# Substitutions in a minibinder against ribosomal protein uS8

The target is small ribosomal subunit protein uS8 from an unclassified Parcubacteria group organism.

Target sequence: MLNALLTKIKNGQAVKKETVKEPYSKMNMAVLEILKKYNYIESVSTKSNSQKTIEVKLKYKNNKGVIHGVNNLSLPSRQLYVGYRDIRLVKQGFGLLVLSTPKGIMDGKSARKSKLGGQLLFEIW

Starting binder, 72 residues: GEREYSREIREARREHPEELRELLRKLRGMSPEQRDSLLRVFAINYKRGRREKSPGYAERALEDLRELIENQ

Structure prediction before any mutation:
């Protein structure tokens, strides 16, 4: 579950863990690759045993975690949608917006460049 | 400069003053970054409903904002 992944990352960072582990899913892996691309985590890898696990190496700078906050934008009751033209209005100045598009999980900048809107997932900074 | 969501806040205040006041109080308990992020989402939903003339768009945007606040 995406919320569980994000919570585990924040909690792990708060206690200065080197890594956190989460069960594999295509969604979780796609999100983590975006976080790696934007330097919110150091690395991501998978272990193939009897049950796939994602291992996330957390990133620190000057002994402080690089993630300052996360806003969950995924509602249980309904899906919030943003058109590609409005992506800038959701996020300005701080951090990274992540959304689910017809072409998969994308950050807001990439989605806007591709002229794709989608369902809001979270913002991180 | 004036925040991009200021017009939508003013309009919602006119139509739903008590609900908006309650939600703004809850948002004051959040970091400025979280509050700004949630209000931008509110404004986008509000603007879309206004532009499309969806019945009850202000109420729906406020319901979404309340749920966003509750799910942090």
């Amino acid at each position: 579950m995406l919320n569980a992944l994000l919570t585990k990352i924040k909690n792990g960072q708060a206690v200065k863990k080197e890594t956190v582990k989460e069960p594999y899913s295509k969604m979780n892996m796609a999100v983590l690759e975006i976080l790696k691309k934007y330097n919110y985590i150091e690395s991501v890898s998978t272990k193939s045993n009897s049950q796939k696990t994602i291992e996330v190496k957390l990133k620190y700078k000057n002994n402080k975690g690089v993630i300052h906050g996360v806003n969950n934008l995924s509602l249980p009751s309904r899906q919030l949608y943003v058109g590609y033209r409005d992506i800038r209005l959701v996020k300005q100045g701080f951090g990274l917006l992540v959304l689910s598009t017809p072409k998969g999980i994308m950050d807001g900048k990439s989605a806007r460049k591709s002229k794709l809107g989608g369902q809001l997932l979270f913002e991180i900074w | 400069g004036e925040r991009e969501y200021s017009r939508e806040i003013r309009e919602a205040r006119r139509e739903h003053p008590e609900e908006l006041r309650e939600l703004l109080r809850k948002l004051r308990g959040m970091s400025p970054e979280q509050r700004d992020s949630l209000l931008r989402v509110f404004a986008i939903n509000y603007k879309r409903g206004r532009r499309e003339k969806s019945p009850g768009y202000a109420e729906r945007a406020l319901e979404d904002l309340r749920e966003l606040i509750e799910n942090q």

All structures and outcomes here are computational predictions, and none has been checked by experiment.

## Trial 1: L38->Y

Binder L38, on helix 3, only grazes target N71 and L73. Compared with the starting design, our baseline, L38->Y gives looser predicted binding. Tyrosine contacts both residues and hydrogen-bonds to the target's N72 backbone, but binder Q34 loses target W125 and binder E67 loses target P76. The ring probably makes room at its neighbours' expense.

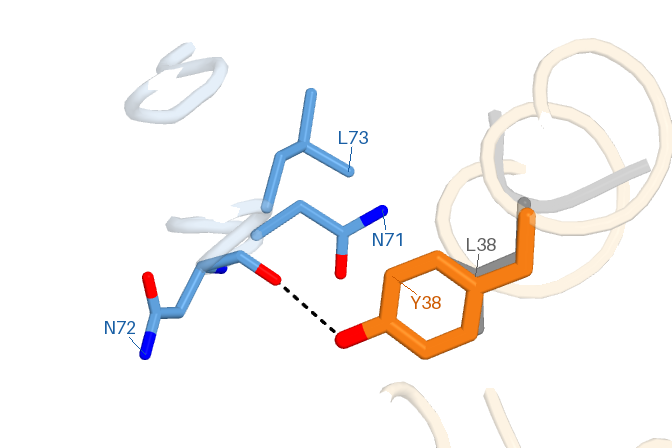
L38->Y beside target N71, N72 and L73, with the old side chain gray, the new one orange and target residues blue. In every panel, a dashed line is a polar contact in that particular model; some don't hold up in repeat predictions, and the text doesn't count them.

## Trial 2: A12->V

Binder A12, on helix 1, has no lasting contact with the target. A12->V leaves predicted affinity about level. Valine makes no steady contact either, so its extra bulk presumably goes unnoticed.

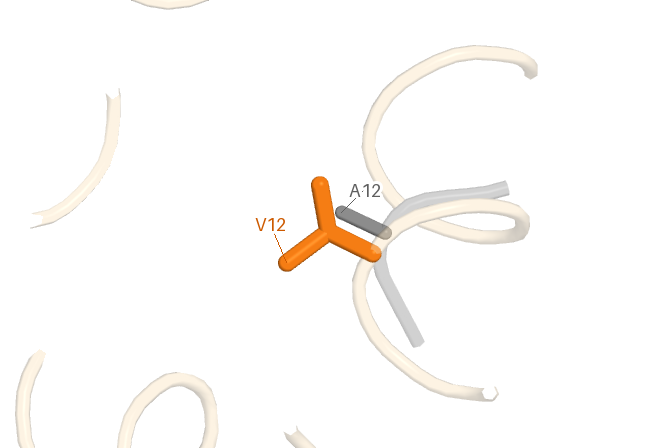
A12->V, with no target residue near enough to draw.

## Trial 3: R60->E

Binder R60, on helix 4, lies against target R78, positive charge beside positive charge. With R60->E, the binder is predicted to bind much as before. Glutamate forms a salt bridge with R78, but water may screen this pair too well for it to matter.

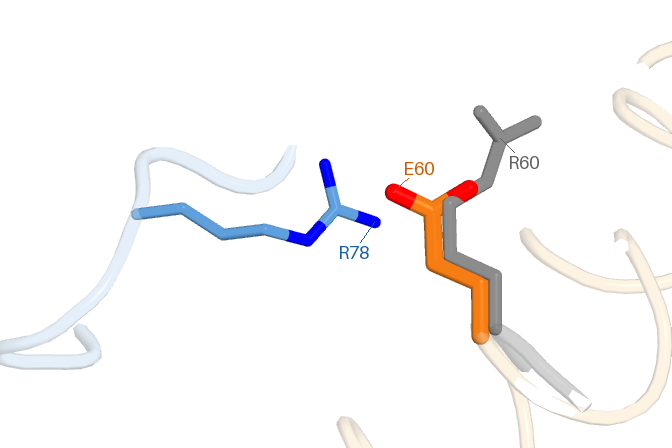
R60->E beside target R78.

## Trial 4: Q34->S

Binder Q34, on helix 3, hydrogen-bonds to target N71 through backbone and side chain, and rests against N71 and W125. For Q34->S, binding is expected to rise, and this becomes the baseline. Serine keeps the hydrogen bonding and the W125 contact while shedding the packing against N71. A shorter side chain may make the same bonds with less crowding and less flexibility to give up.

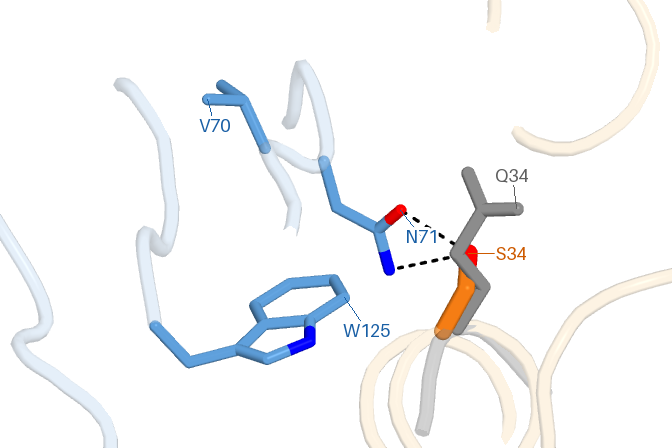
Q34->S beside target V70, N71 and W125.

## Trial 5: A12->V

Binder A12 still has no steady target contact in the S34 baseline. Following A12->V, the modelled complex is about equally stable. Valine again finds no partner, as fits a position outside the interface.

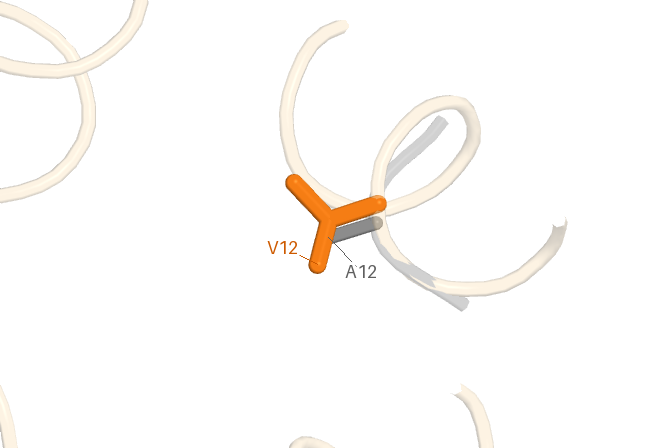
A12->V, with no target residue within drawing range.

## Trial 6: S37->M

Binder S37, on helix 3, hydrogen-bonds to target N71 and E123. With S37->M in place, predicted engagement is worse than the baseline's. Methionine reaches target L73, V90, K91 and E123 but forfeits the hydrogen bonds. Binder S34 also loses its contact with target W125, and binder L38 and Q72 theirs with target N71. Hydrophobic bulk seems a poor exchange for a small hydroxyl between polar partners.

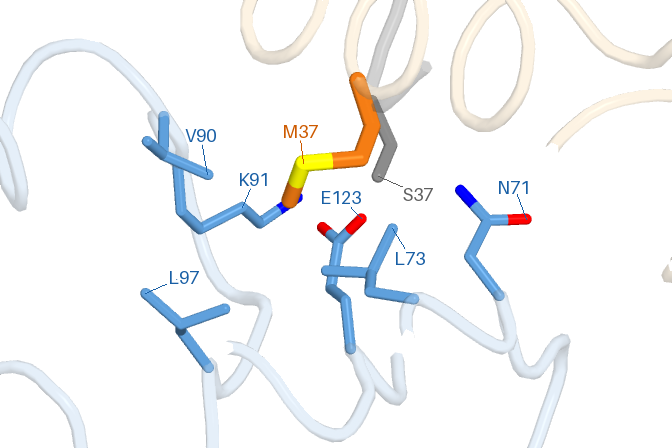
S37->M among target N71, L73, V90, K91 and E123.

## Trial 7: R48->G

Binder R48, on helix 3, hydrogen-bonds to the backbone of target Y81. R48->G produces roughly equivalent predicted binding. Glycine has no steady target contact, which suggests that the bond is dispensable.

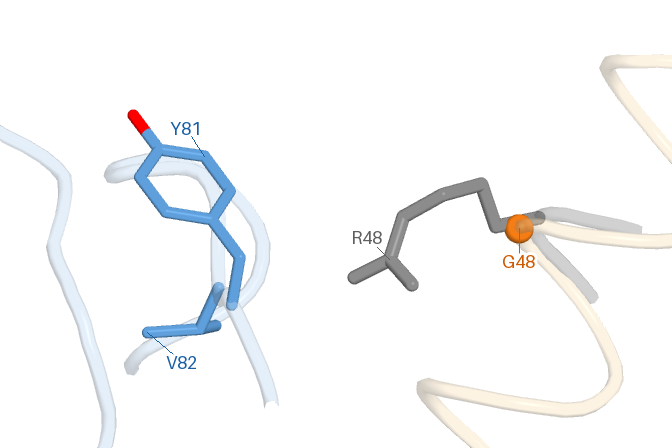
R48->G near target Y81 and V82.

## Trial 8: E67->P

Binder E67, on helix 4, touches target L75 and hydrogen-bonds to the backbone and side chain of S77. E67->P makes little difference to predicted affinity. Proline keeps only the L75 contact, while binder R40 gains a salt bridge to target E123. Either the S77 bonds contribute little or that gain offsets them.

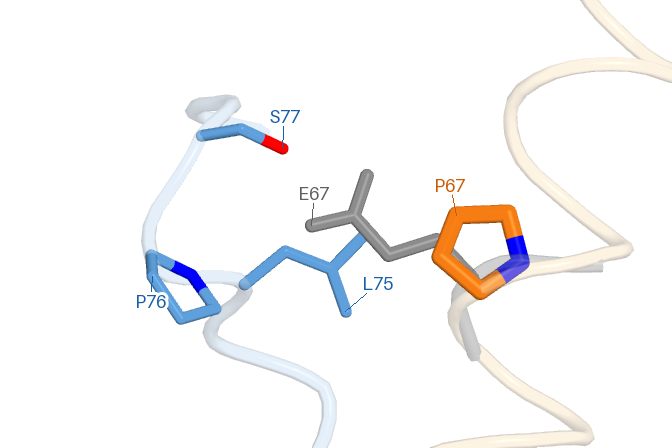
E67->P beside target L75, P76 and S77.

## Trial 9: L38->V

In the current baseline, binder L38 rests against target N71. Carrying L38->V, the binder is predicted to bind far less readily. Valine scarcely reaches N71. Its shorter, beta-branched side chain also suits a helix less well, which may contribute, since the lost contact alone hardly explains so large a drop.

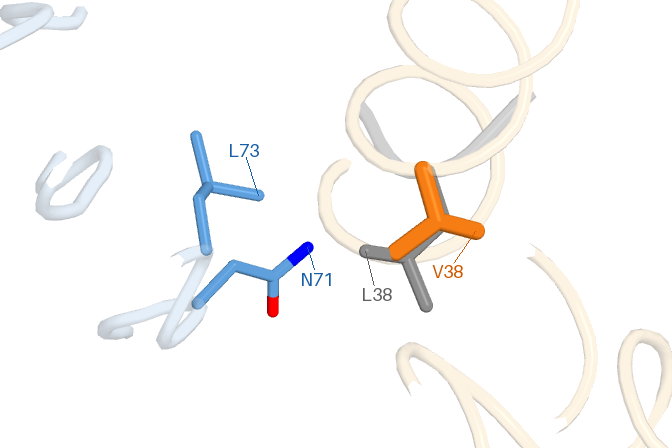
L38->V near target N71 and L73.

## Trial 10: L38->Y

Tyrosine again replaces binder L38, the leucine against target N71, now alongside S34. For L38->Y, binding is expected to fall. The ring meets target N71 and L73, but binder S34, V41 and Q72 lose contacts with target W125, L73 and N71, respectively. With both larger and smaller residues costly, the site appears to need leucine's shape.

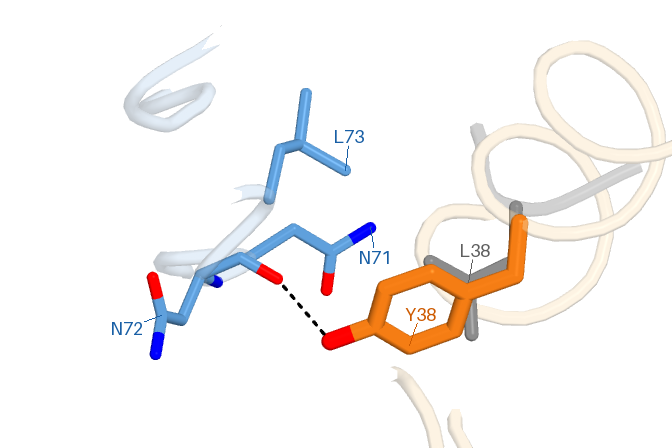
L38->Y beside target N71, N72 and L73.

## Trial 11: Q72->Y

Binder Q72, the non-helical last residue, lies against target N71 and hydrogen-bonds to the N72 backbone. Following Q72->Y, the modelled complex is far less stable. Tyrosine only brushes target N71, the hydrogen bond disappears, and binder L38 also loses hold of that asparagine. The slender amide probably secures this edge in a way that a ring cannot.

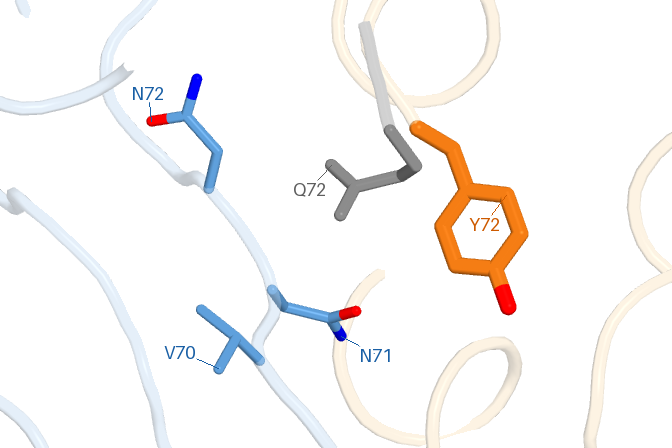
Q72->Y near target V70, N71 and N72.

## Trial 12: L38->Q

Here binder L38, which contacts target N71, gives way to a polar residue of similar size. With L38->Q, predicted engagement is weaker than the baseline's. Glutamine just skims target N71 and N72, while binder S34 loses its contact with target W125 and binder Q72 its packing against target N71. Leucine's hydrophobic character seems to matter along with its shape.

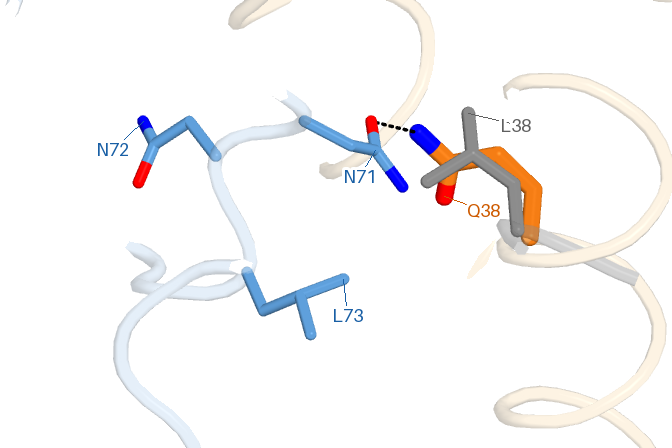
L38->Q near target N71, N72 and L73.

## Trial 13: R60->K

Binder R60 holds its positive charge close to target R78. R60->K produces essentially unchanged predicted binding. Lysine touches R78 and preserves the like-charge pairing. Since glutamate fares similarly, charge here appears unimportant.

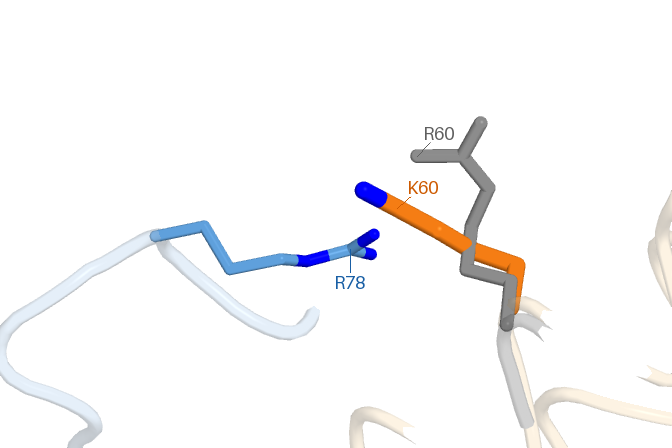
R60->K beside target R78.

## Trial 14: R48->E

This substitution reverses the charge of binder R48, the hydrogen-bond donor to target Y81's backbone. R48->E brings a large loss of predicted affinity. The variant cannot be placed reliably on the target, so its contacts are unknown. Because glycine is tolerated, the likely culprit is the new negative charge, perhaps repelled by nearby target D86.

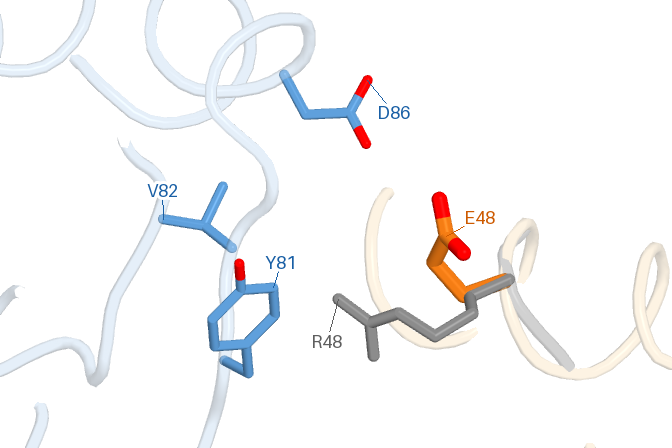
R48->E laid onto the earlier design's pose, near target Y81, V82 and D86.

## Trial 15: N45->L

Binder N45, on helix 3, makes only glancing contact with target L80 and Y81. With N45->L, the binder is predicted to bind more readily, and the new baseline carries Q34->S/N45->L. Leucine settles against L80, plausibly burying hydrophobic surface that the polar amide covers poorly.

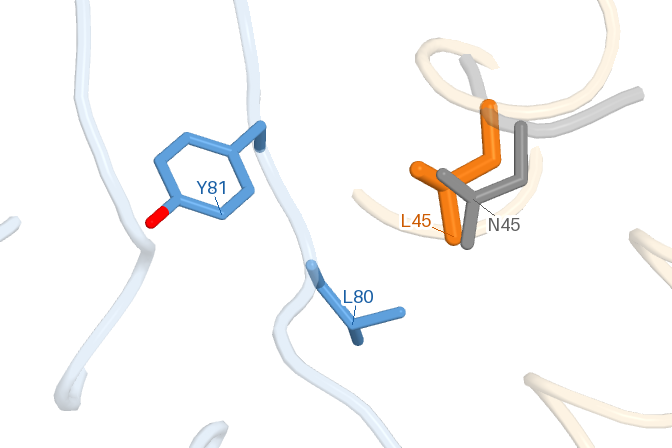
N45->L beside target L80 and Y81.

## Trial 16: R51->K

Binder R51, on helix 3, forms a salt bridge with target D86. For R51->K, binding is expected to hold. Lysine finds no steady partner, and binder I44 loses its contact with target V82, so neither interaction looks essential.

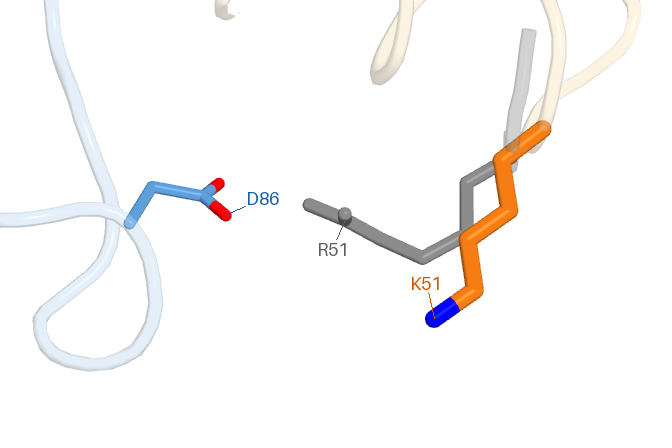
R51->K near target D86.

## Trial 17: D64->N

Binder D64, on helix 4, forms a salt bridge with target R78 and touches L80. Following D64->N, the modelled complex is about as stable. Asparagine keeps L80 and hydrogen-bonds to R78. Binder R60 leaves R78, while binder E67 trades its bond to target S77's backbone for a salt bridge to R78. Binder R48 gains contact with target V82 and a salt bridge to D86. This reshuffling may compensate for the missing charge.

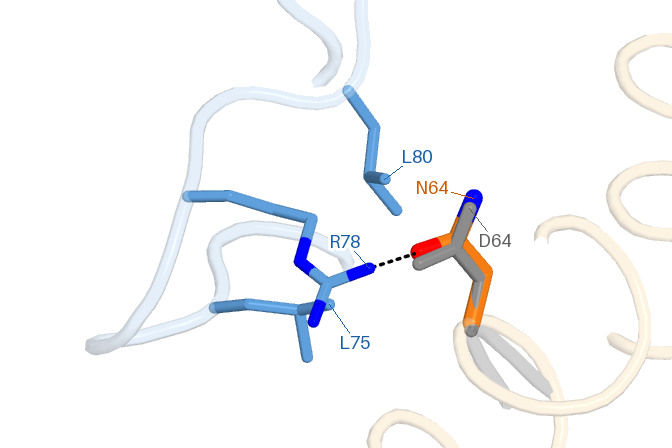
D64->N beside target L75, R78 and L80.

## Trial 18: I44->R

Binder I44, on helix 3, sits against target V82 and D86. With I44->R in place, predicted engagement is far worse than the baseline's. Arginine touches D86 without forming a salt bridge and loses V82, and binder E67 loses its bond to target S77's backbone. A long, charged side chain probably fits badly where a compact hydrophobic one sits.

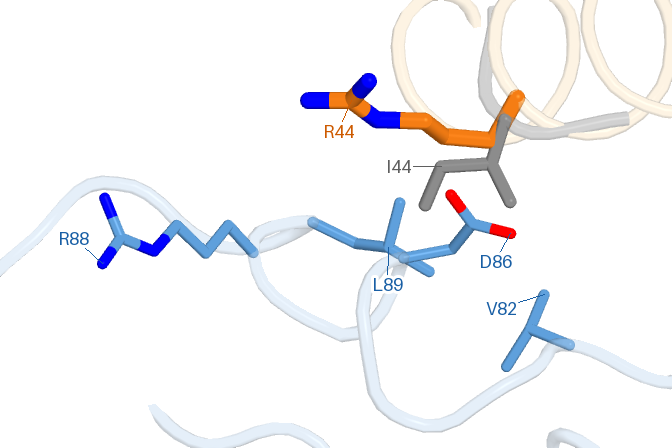
I44->R among target V82, D86, R88 and L89.

## Trial 19: R40->W

Binder R40, on helix 3, touches target V90 and forms a salt bridge with E123. R40->W produces comparable predicted binding, so the baseline stands. Tryptophan instead hydrogen-bonds to target D86's backbone and contacts I87, R88 and L97, apparently an even trade.

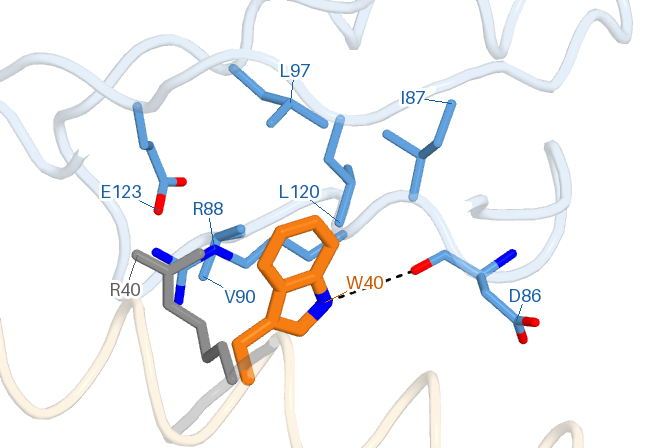
R40->W among target D86, I87, R88, V90, L97 and E123.

## The final design

The best design carries Q34->S/N45->L. Its predicted binding is far better than the starting binder's, and its interface is modelled with confidence.

Final sequence: GEREYSREIREARREHPEELRELLRKLRGMSPESRDSLLRVFAILYKRGRREKSPGYAERALEDLRELIENQ

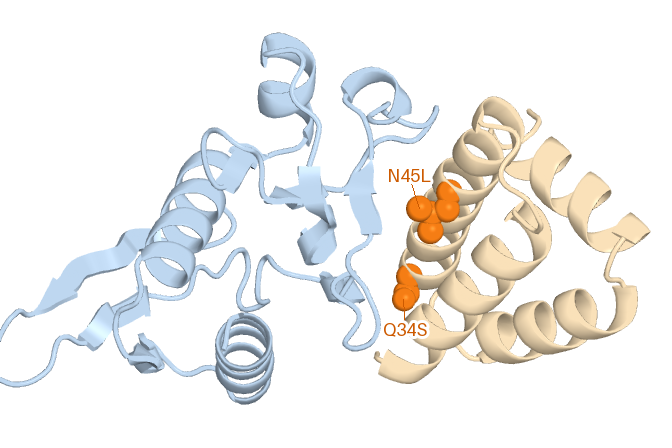
The final complex, with the target pale blue, the binder pale orange and the substituted side chains as orange spheres.

## What this target wants

The predictions favor a binder whose helices 3 and 4 combine close-fitting polar groups with aliphatic packing. Around target N71, they favor serine at binder positions 34 and 37, leucine at 38 and glutamine at 72. Further along, they favor isoleucine at binder 44, against target V82 and D86, and leucine at 45, against target L80. Binder V41 and L68 also cover hydrophobic target residues, including L73, but are untested.

Binder positions 40, 48, 51, 60, 64 and 67 each tolerate a substitution, and neither adding a salt bridge at 60 nor removing one at 40, 51 or 64 changes predicted binding appreciably. The predictions disfavor methionine at 37, tyrosine, valine or glutamine at 38, arginine at 44, glutamate at 48 and tyrosine at 72. Around target N71 especially, they favor preserving the existing fit over adding bulk to reach new contacts.